# Mutating a nanobody against an Asp23 family protein

The target was an Asp23 family protein from Actinomycetes, possibly a single domain of it.

Target sequence: MSTPDDHPADLVAHAVLAVPGVLDLHGGAPGEVATYLPGRRVRGVRLLEPGCEVHVVLDWTAPLGDTTDRIRAALRPIVDAPVHVFVEDVAVSEGQHP

Starting nanobody, numbered sequentially along the chain: QVQLQESGGGLVEAGGSLRLSCLGSGLTFSFLALGWFRQAPGKEREFVASISARRGIINYADSVKGRFTISRDNAKNTVYLQMSSLKPEDTAVYYCAGRGIVTPAVWGQGTQVTVSS

Predicted complex (target, then binder):
Amino acid sequence: MSTPDDHPADLVAHAVLAVPGVLDLHGGAPGEVATYLPGRRVRGVRLLEPGCEVHVVLDWTAPLGDTTDRIRAALRPIVDAPVHVFVEDVAVSEGQHP
Amino acid sequence: QVQLQESGGGLVEAGGSLRLSCLGSGLTFSFLALGWFRQAPGKEREFVASISARRGIINYADSVKGRFTISRDNAKNTVYLQMSSLKPEDTAVYYCAGRGIVTPAVWGQGTQVTVSS
Repeated sequence: MSTPDDHPADLVAHAVLAVPGVLDLHGGAPGEVATYLPGRRVRGVRLLEPGCEVHVVLDWTAPLGDTTDRIRAALRPIVDAPVHVFVEDVAVSEGQHP
Repeated sequence: QVQLQESGGGLVEAGGSLRLSCLGSGLTFSFLALGWFRQAPGKEREFVASISARRGIINYADSVKGRFTISRDNAKNTVYLQMSSLKPEDTAVYYCAGRGIVTPAVWGQGTQVTVSS
């Protein structure tokens, strides 16, 4: 039975992108942070032993401290500590105005 | 701390063009995510366009895609909104806004754009 998207990096990415205020995962510049898999990559996620790095773009309305705390909470059932959250950029998105 | 001031608004015929400017004060302008918003009478303020703080990521509202272009010139502490193919429904007060990673949002006072049919 196929189990697509069950790699730990995929689970991390999905959980991070579900947090309110997170617009995207971003690999940074000039080097690109990602988890490389056969035929694809998970941008902005680097798995560590233990822990992980996640590199995010936040919506400008997102409270920085609260949002990074929620990212860590969302990742707790998926990876061991430490979870390093890097805010690579802040952007304005279409949607609810400030 | 940064202050923002819009200019370039006015009356323009439908199908015309107008360029808005937003001048920022302060040394941290280049670290801000910048955006344009608009508010028509009796309506809520809505997003128009943005350019991100660091990577230059640009976004547009669907209603303006292909007609409006945002750009920034950090040397001049200015963000621009080039508007073309203007429609009466683009009539609004246009606001410039900016925010850095750890700073609160700042807003300009707005500039009126009126598009006549």

All structures and effects here are model predictions, and none has been checked by experiment.

## Round 1: S50W+S52R+A53V

We begin in the nanobody's CDR2 with S50W+S52R+A53V, which made the modelled interaction weaker. Three small side chains became larger, but neither the starting design nor the variant had a reliable pose, so we have no contacts to explain the result. The starting design remained the reference, the best design so far.

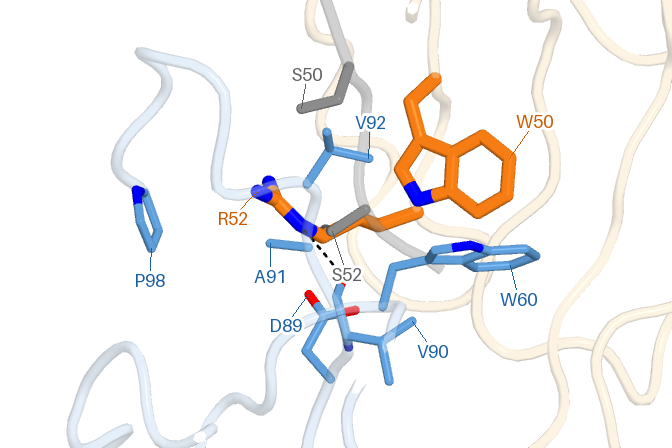
Binder mutations S52R and S50W with target W60, D89, V90, A91, V92 and P98; old side chains are gray, new ones orange and target residues blue. In every panel, a dashed line is a polar contact in that particular model; the text follows the consensus of the predictions, so the two can differ.

## Round 2: R55Y

With R55Y, also in CDR2, the modelled interaction got stronger, and this variant became the reference. A credible pose now appeared. The tyrosine lay against target H26, G28, A29, E88 and D89 and hydrogen-bonded to E88 and the A29 backbone, while its own backbone bonded to D89. A rigid ring with a polar tip plausibly suited this mixed surface better than a flexible arginine.

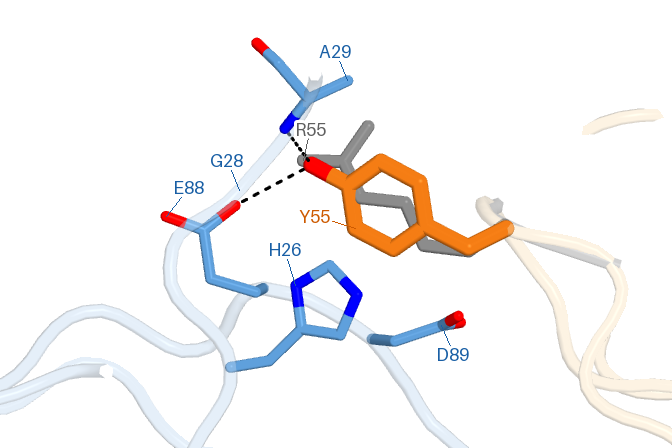
R55Y with target H26, G28, A29, E88 and D89.

## Round 3: N59V

N59V, further along CDR2, strengthened the modelled interaction and was carried forward. The asparagine had only grazed target V92, whereas the valine rested against E94, perhaps using the nonpolar stem of that side chain. Binder A33 gained packing on target W60, and framework F37 on target P98.

In exchange, binder S50 and A53 lost hydrogen bonds to the target backbone at V92 and V90, and S52 left target A91. The new hydrophobic packing apparently outweighed those losses.

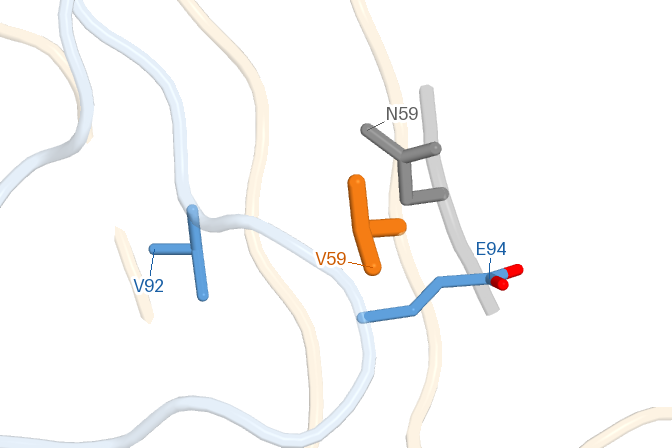
N59V with target V92 and E94.

## Round 4: A33Y+G56H

The modelled interaction became much weaker with A33Y+G56H, and we kept the reference. In CDR1, A33 had fitted against target W60 and V90, while G56 in CDR2 had brushed target D89. The variant had no dependable pose. Either larger side chain could have crowded the interface, and losing glycine could also have strained the loop.

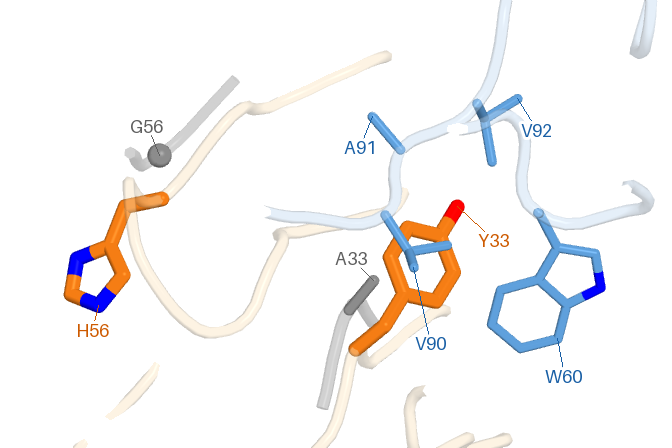
A33Y and G56H with target W60, V90, A91 and V92.

## Round 5: S50T+I57Y+R99H

S50T+I57Y+R99H weakened the modelled interaction sharply, leaving no trustworthy pose, and was dropped. Consider what these residues had been doing. In CDR2, S50 had sat against target V92, and I57 against target V57 and A91. In CDR3, R99 had both packed on target W60 and hydrogen-bonded to its backbone. A shorter histidine might struggle to do both jobs, but we cannot single it out.

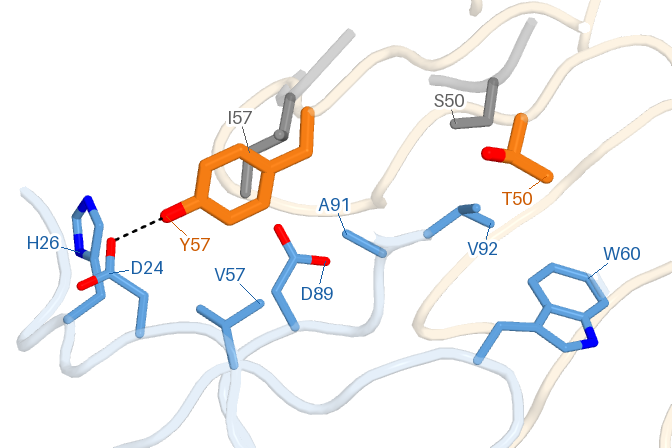
I57Y and S50T with target D24, H26, V57, W60, D89, A91 and V92.

## Round 6: A53S+I101P

For A53S+I101P, the modelled interaction came out weaker, so the reference stood. Binder position 53 kept its hydrogen bond to target D89, as we might expect of a bond made through the backbone. The visible loss was in CDR3, where I101 had nestled against target L64, V87 and V90, and proline only skimmed L64 and V90. That made thinner hydrophobic packing the likely cause.

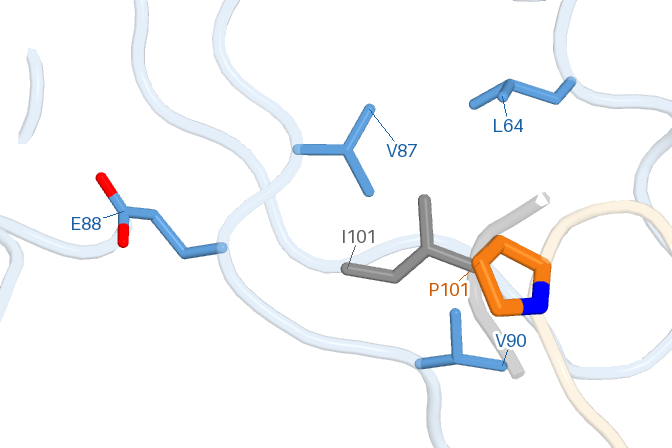
I101P with target L64, V87, E88 and V90.

## Round 7: G35T+A53S+I57L

G35T+A53S+I57L gave a far weaker modelled interaction and was set aside. In the reference, G35 in CDR1 had lightly touched target W60, A53 had bonded to target D89, and I57 had packed against target V57 and A91. These looked like modest substitutions, yet no reliable pose remained, and the contacts could not tell us why.

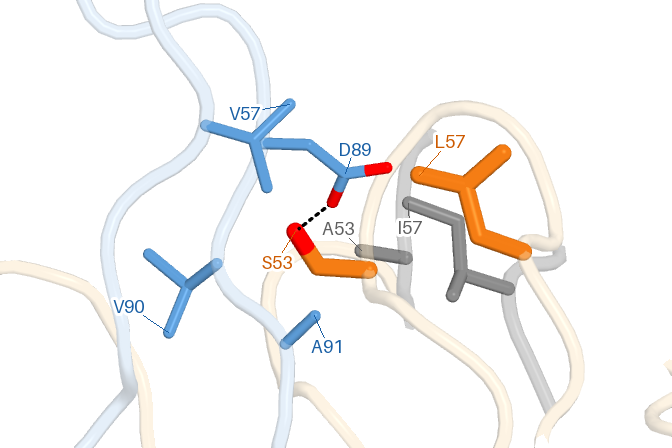
I57L and A53S with target V57, D89, V90 and A91.

## Round 8: I101P

On its own, I101P weakened the modelled interaction, and it was not kept. Again, close packing against target L64, V87 and V90 gave way to glancing contact with L64 and V90. So the proline alone was enough to cause a loss like that of round 6. With these neighbours and in this pose, its compact ring seemed unable to cover the patch that isoleucine had reached.

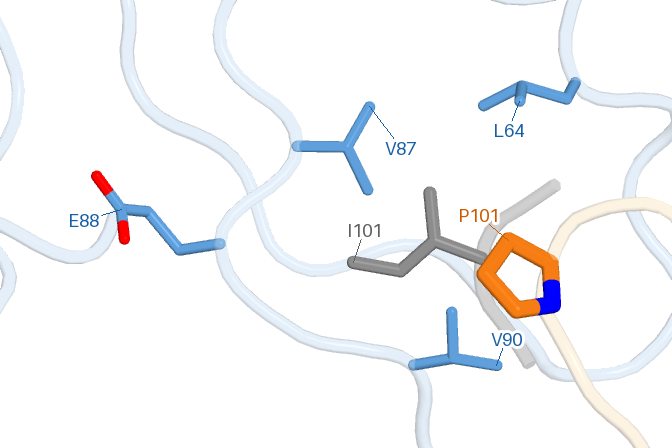
I101P with target L64, V87, E88 and V90.

## Round 9: G98L

G98L, in CDR3, left the modelled interaction weaker and the reference unchanged. Leucine made only marginal contact with target W60, just as glycine had, so the added bulk bought no real packing. Binder S52 regained contact with target A91, and A53 its backbone bond with target V90. Those gains did not explain the decline, though a leucine may have fitted poorly at the base of the loop.

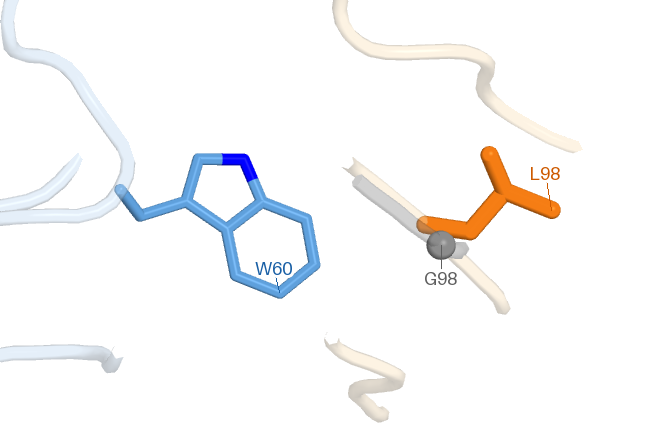
G98L with target W60.

## Round 10: L34A

Shortening a CDR1 side chain with L34A made the modelled interaction weaker, and leucine stayed. Both residues were only at the fringe of target W60, but over in CDR2, A53 lost its backbone hydrogen bond to target D89. This leucine position usually points into a nanobody's core, so removing its bulk may have loosened the support beneath the loops.

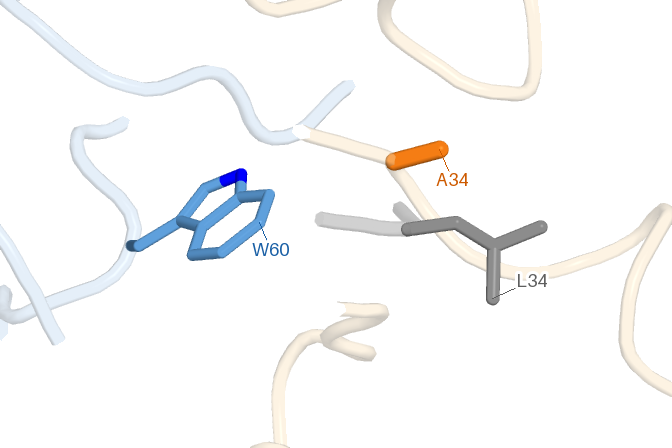
L34A with target W60.

## Round 11: G35T+T103S

G35T+T103S produced a weaker modelled interaction and was not adopted. Threonine at binder position 35 actually pressed against target W60, which glycine had hardly reached. Position 103, in CDR3, had no persistent target contact with either side chain. Meanwhile, binder R54 lost its packing on target D89. A local gain may have disturbed the fit elsewhere, though the two mutations were not separated here.

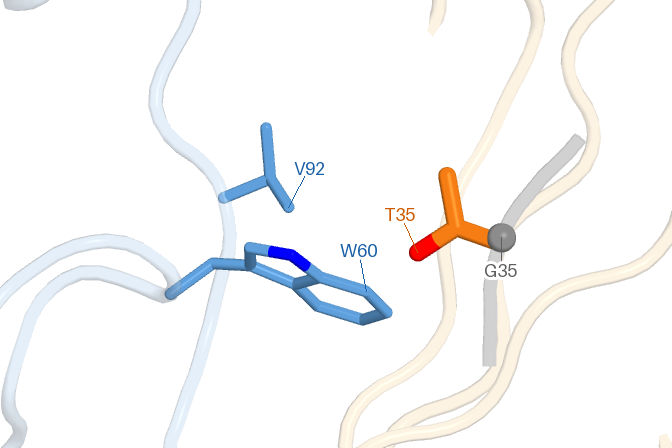
G35T with target W60 and V92.

## Round 12: I57L+G98S+I101P

The modelled interaction grew stronger with I57L+G98S+I101P, which became the new reference. Locally, there was little to see. L57 only brushed target A91, V92 and E94, where isoleucine had packed on target V57 and A91. S98 remained at the edge of target W60. P101 packed on target V87, giving up isoleucine's hold on L64 and V90.

The gains lay elsewhere. Framework F47 met target P98, and binder Y55 both packed against and hydrogen-bonded to target D24. Y55 left target G28, while binder S52 lost a hydrogen bond and R54 lost packing, both with target D89. Notice that proline had hurt on its own. The combination probably seated the nanobody differently, and no single mutation can take the credit.

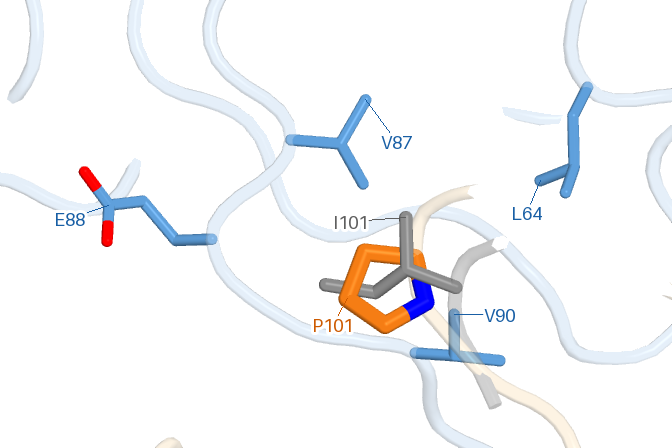
I101P with target L64, V87, E88 and V90.

## Round 13: L34F

L34F left the modelled interaction about the same, so the reference held. Like leucine, phenylalanine scarcely touched target W60. Together with the earlier alanine result, this suggested that binder position 34 needed hydrophobic bulk for support, with some freedom in its shape.

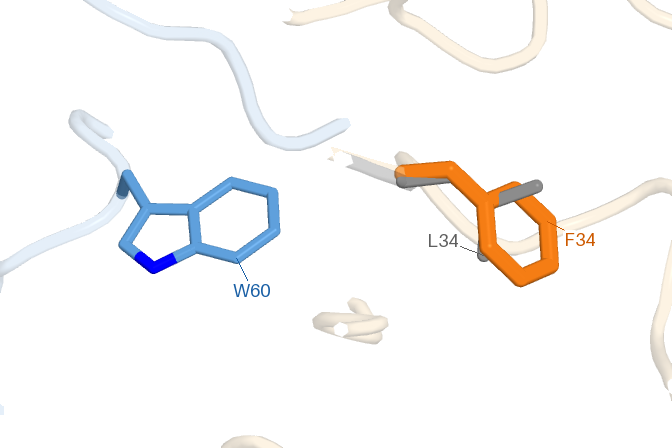
L34F with target W60.

## Round 14: T103S

With T103S alone, the modelled interaction was essentially unchanged, and threonine was retained. Either side chain made only slight contact with target L64, so the methyl group seemed to contribute little. That pointed toward G35T as the trouble in round 11, although the reference had changed since then.

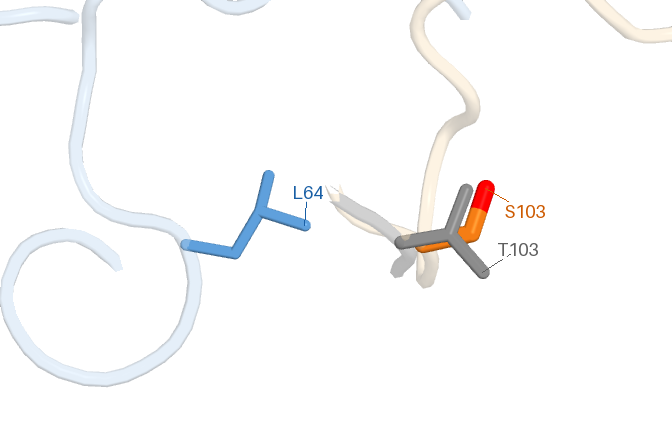
T103S with target L64.

## Round 15: P101I

Restoring isoleucine with P101I made the modelled interaction much weaker, and proline stayed. The pose shifted, with isoleucine lying on target V90 where proline had lain on V87. Binder F47 lost target H97 and P98, and Y55 lost its hydrogen bond to target D24. New bonds from binder S52 to target D89 and from A53 to the target V90 backbone, plus S52 packing on target A91, did not compensate.

Compare this with round 8: the preference had reversed. Alongside L57 and S98, proline's rigidity plausibly helped hold an arrangement that isoleucine disrupted.

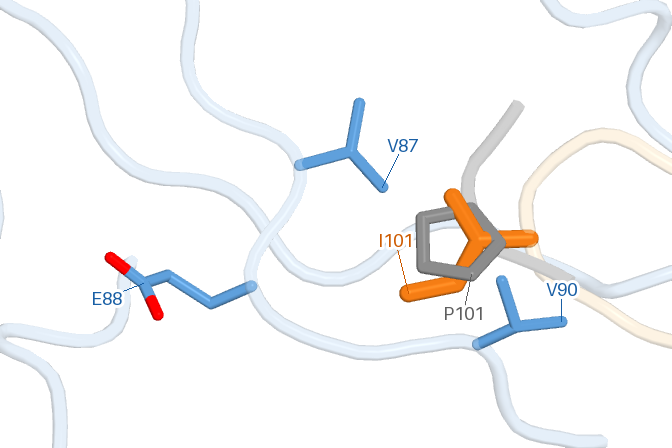
P101I with target V87, E88 and V90.

## Round 16: A53S+V102S

A53S+V102S yielded a stronger modelled interaction and took over as the reference. S53 preserved the backbone bond to target D89, and S102 in CDR3, like valine before it, only grazed target L64. The new packing came from binder S52 and Y55, both against target A91. The serines may have let the loops settle more closely, but their own contacts did not reveal which mattered.

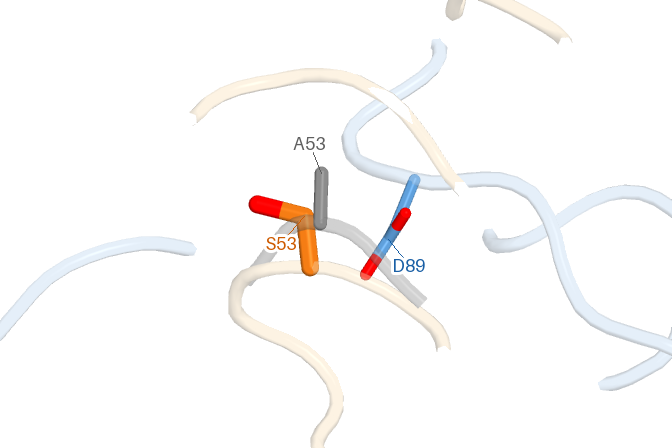
A53S with target D89.

## Round 17: A33I+L34A+R54N

Under A33I+L34A+R54N, the modelled interaction weakened greatly, no convincing pose remained, and the reference was kept. A33 had fitted against target W60 and V90, where isoleucine might have been too large. L34, peripheral to W60, had already tolerated alanine poorly. R54 in CDR2 had made a backbone bond to target D89 and a salt bridge with target E88, which neutral asparagine cannot form. Any of the three could have contributed.

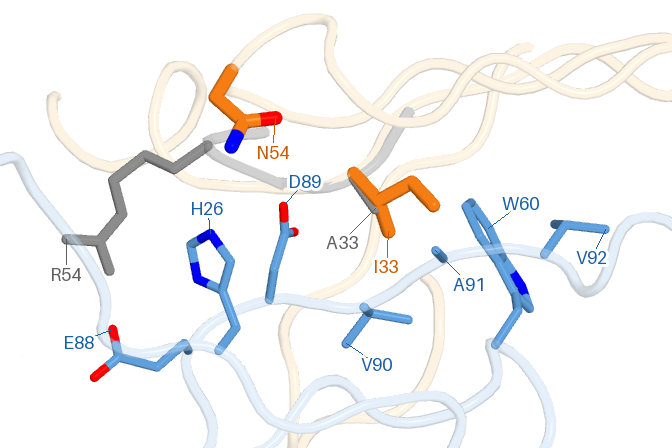
A33I and R54N, with the variant laid onto the earlier design's pose, beside target H26, W60, E88, D89, V90, A91 and V92.

## Round 18: Y55V

Y55V weakened the modelled interaction, so tyrosine remained. It had spanned target D24, H26, V57, D89 and A91 and hydrogen-bonded to D24. Valine kept only the packing on H26 and D89 and the backbone bond to D89. Binder S52 and S53 gained hydrogen bonds to target D89, and R54 packed against it, but this apparently could not replace the ring's reach and its hydroxyl.

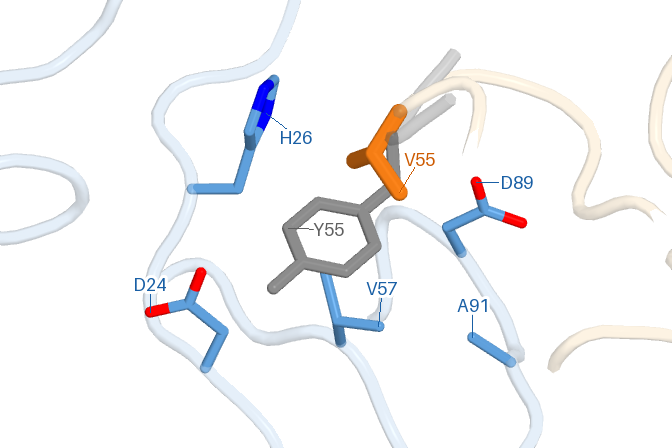
Y55V with target D24, H26, V57, D89 and A91.

## Round 19: L34F

Tried on the updated reference, L34F made no appreciable difference to the modelled interaction and was not carried forward. Both side chains again had only faint contact with target W60, consistent with a supporting role that either could fill.

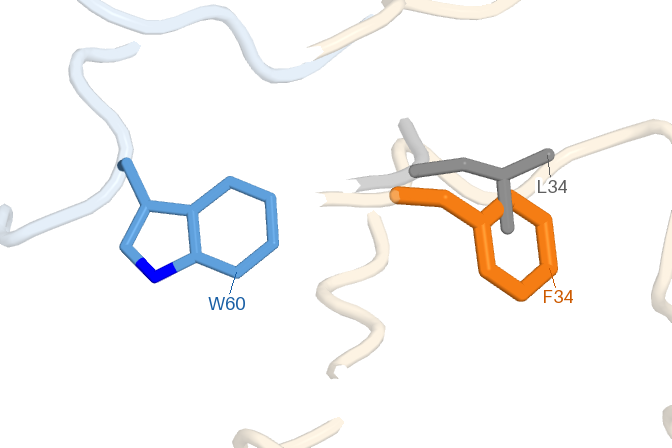
L34F with target W60.

## What this target wants from a binder

The best design was the reference from round 16, carrying A53S+R55Y+I57L+N59V+G98S+I101P+V102S. Its modelled interaction was far stronger than that of the start, and its interface was predicted with confidence.

Final nanobody: QVQLQESGGGLVEAGGSLRLSCLGSGLTFSFLALGWFRQAPGKEREFVASISSRYGLIVYADSVKGRFTISRDNAKNTVYLQMSSLKPEDTAVYYCASRGPSTPAVWGQGTQVTVSS

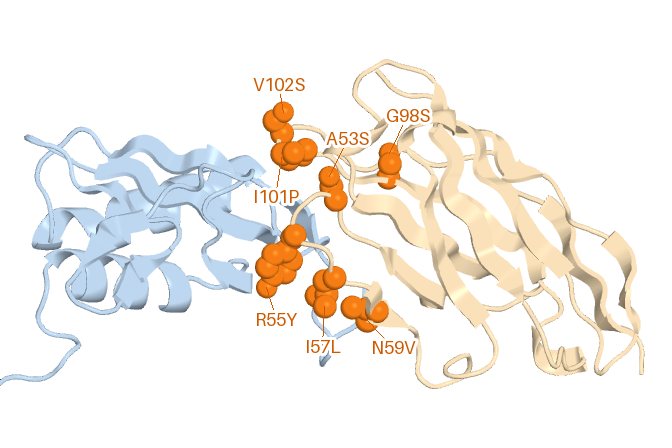
The final complex, with the target pale blue, the binder pale orange and side chains that differ from the start as orange spheres.

So what did the predictions favor? In CDR2, they favored an aromatic side chain with a polar tip at position 55, covering target D24, H26, V57, D89 and A91 and bonding to D24. Beside it, positively charged R54 paired with target E88, and the backbone of binder residues 53 to 55 bonded to target D89.

Around target W60, the favored design placed small A33, aromatic F37, small A97 and long R99. That arginine also bonded to the target backbone at W60 and A62 and packed on L64 and V90. Further along the target, hydrophobic binder residues F37, F47, L57 and V59 together covered V92, E94, H97 and P98, while small S50 and S52 fitted against target V92 and A91. Proline at binder position 101, resting on target V87, was favored only once L57 and S98 were present.

The predictions argued against shrinking binder positions 34 or 55 and against leucine at 98. Larger residues at 33 and 35 also fared poorly, though only ever in combinations. Above all, they favored a good overall fit over any added hydrogen bond, so a mutation is best judged alongside the neighbours it will actually have.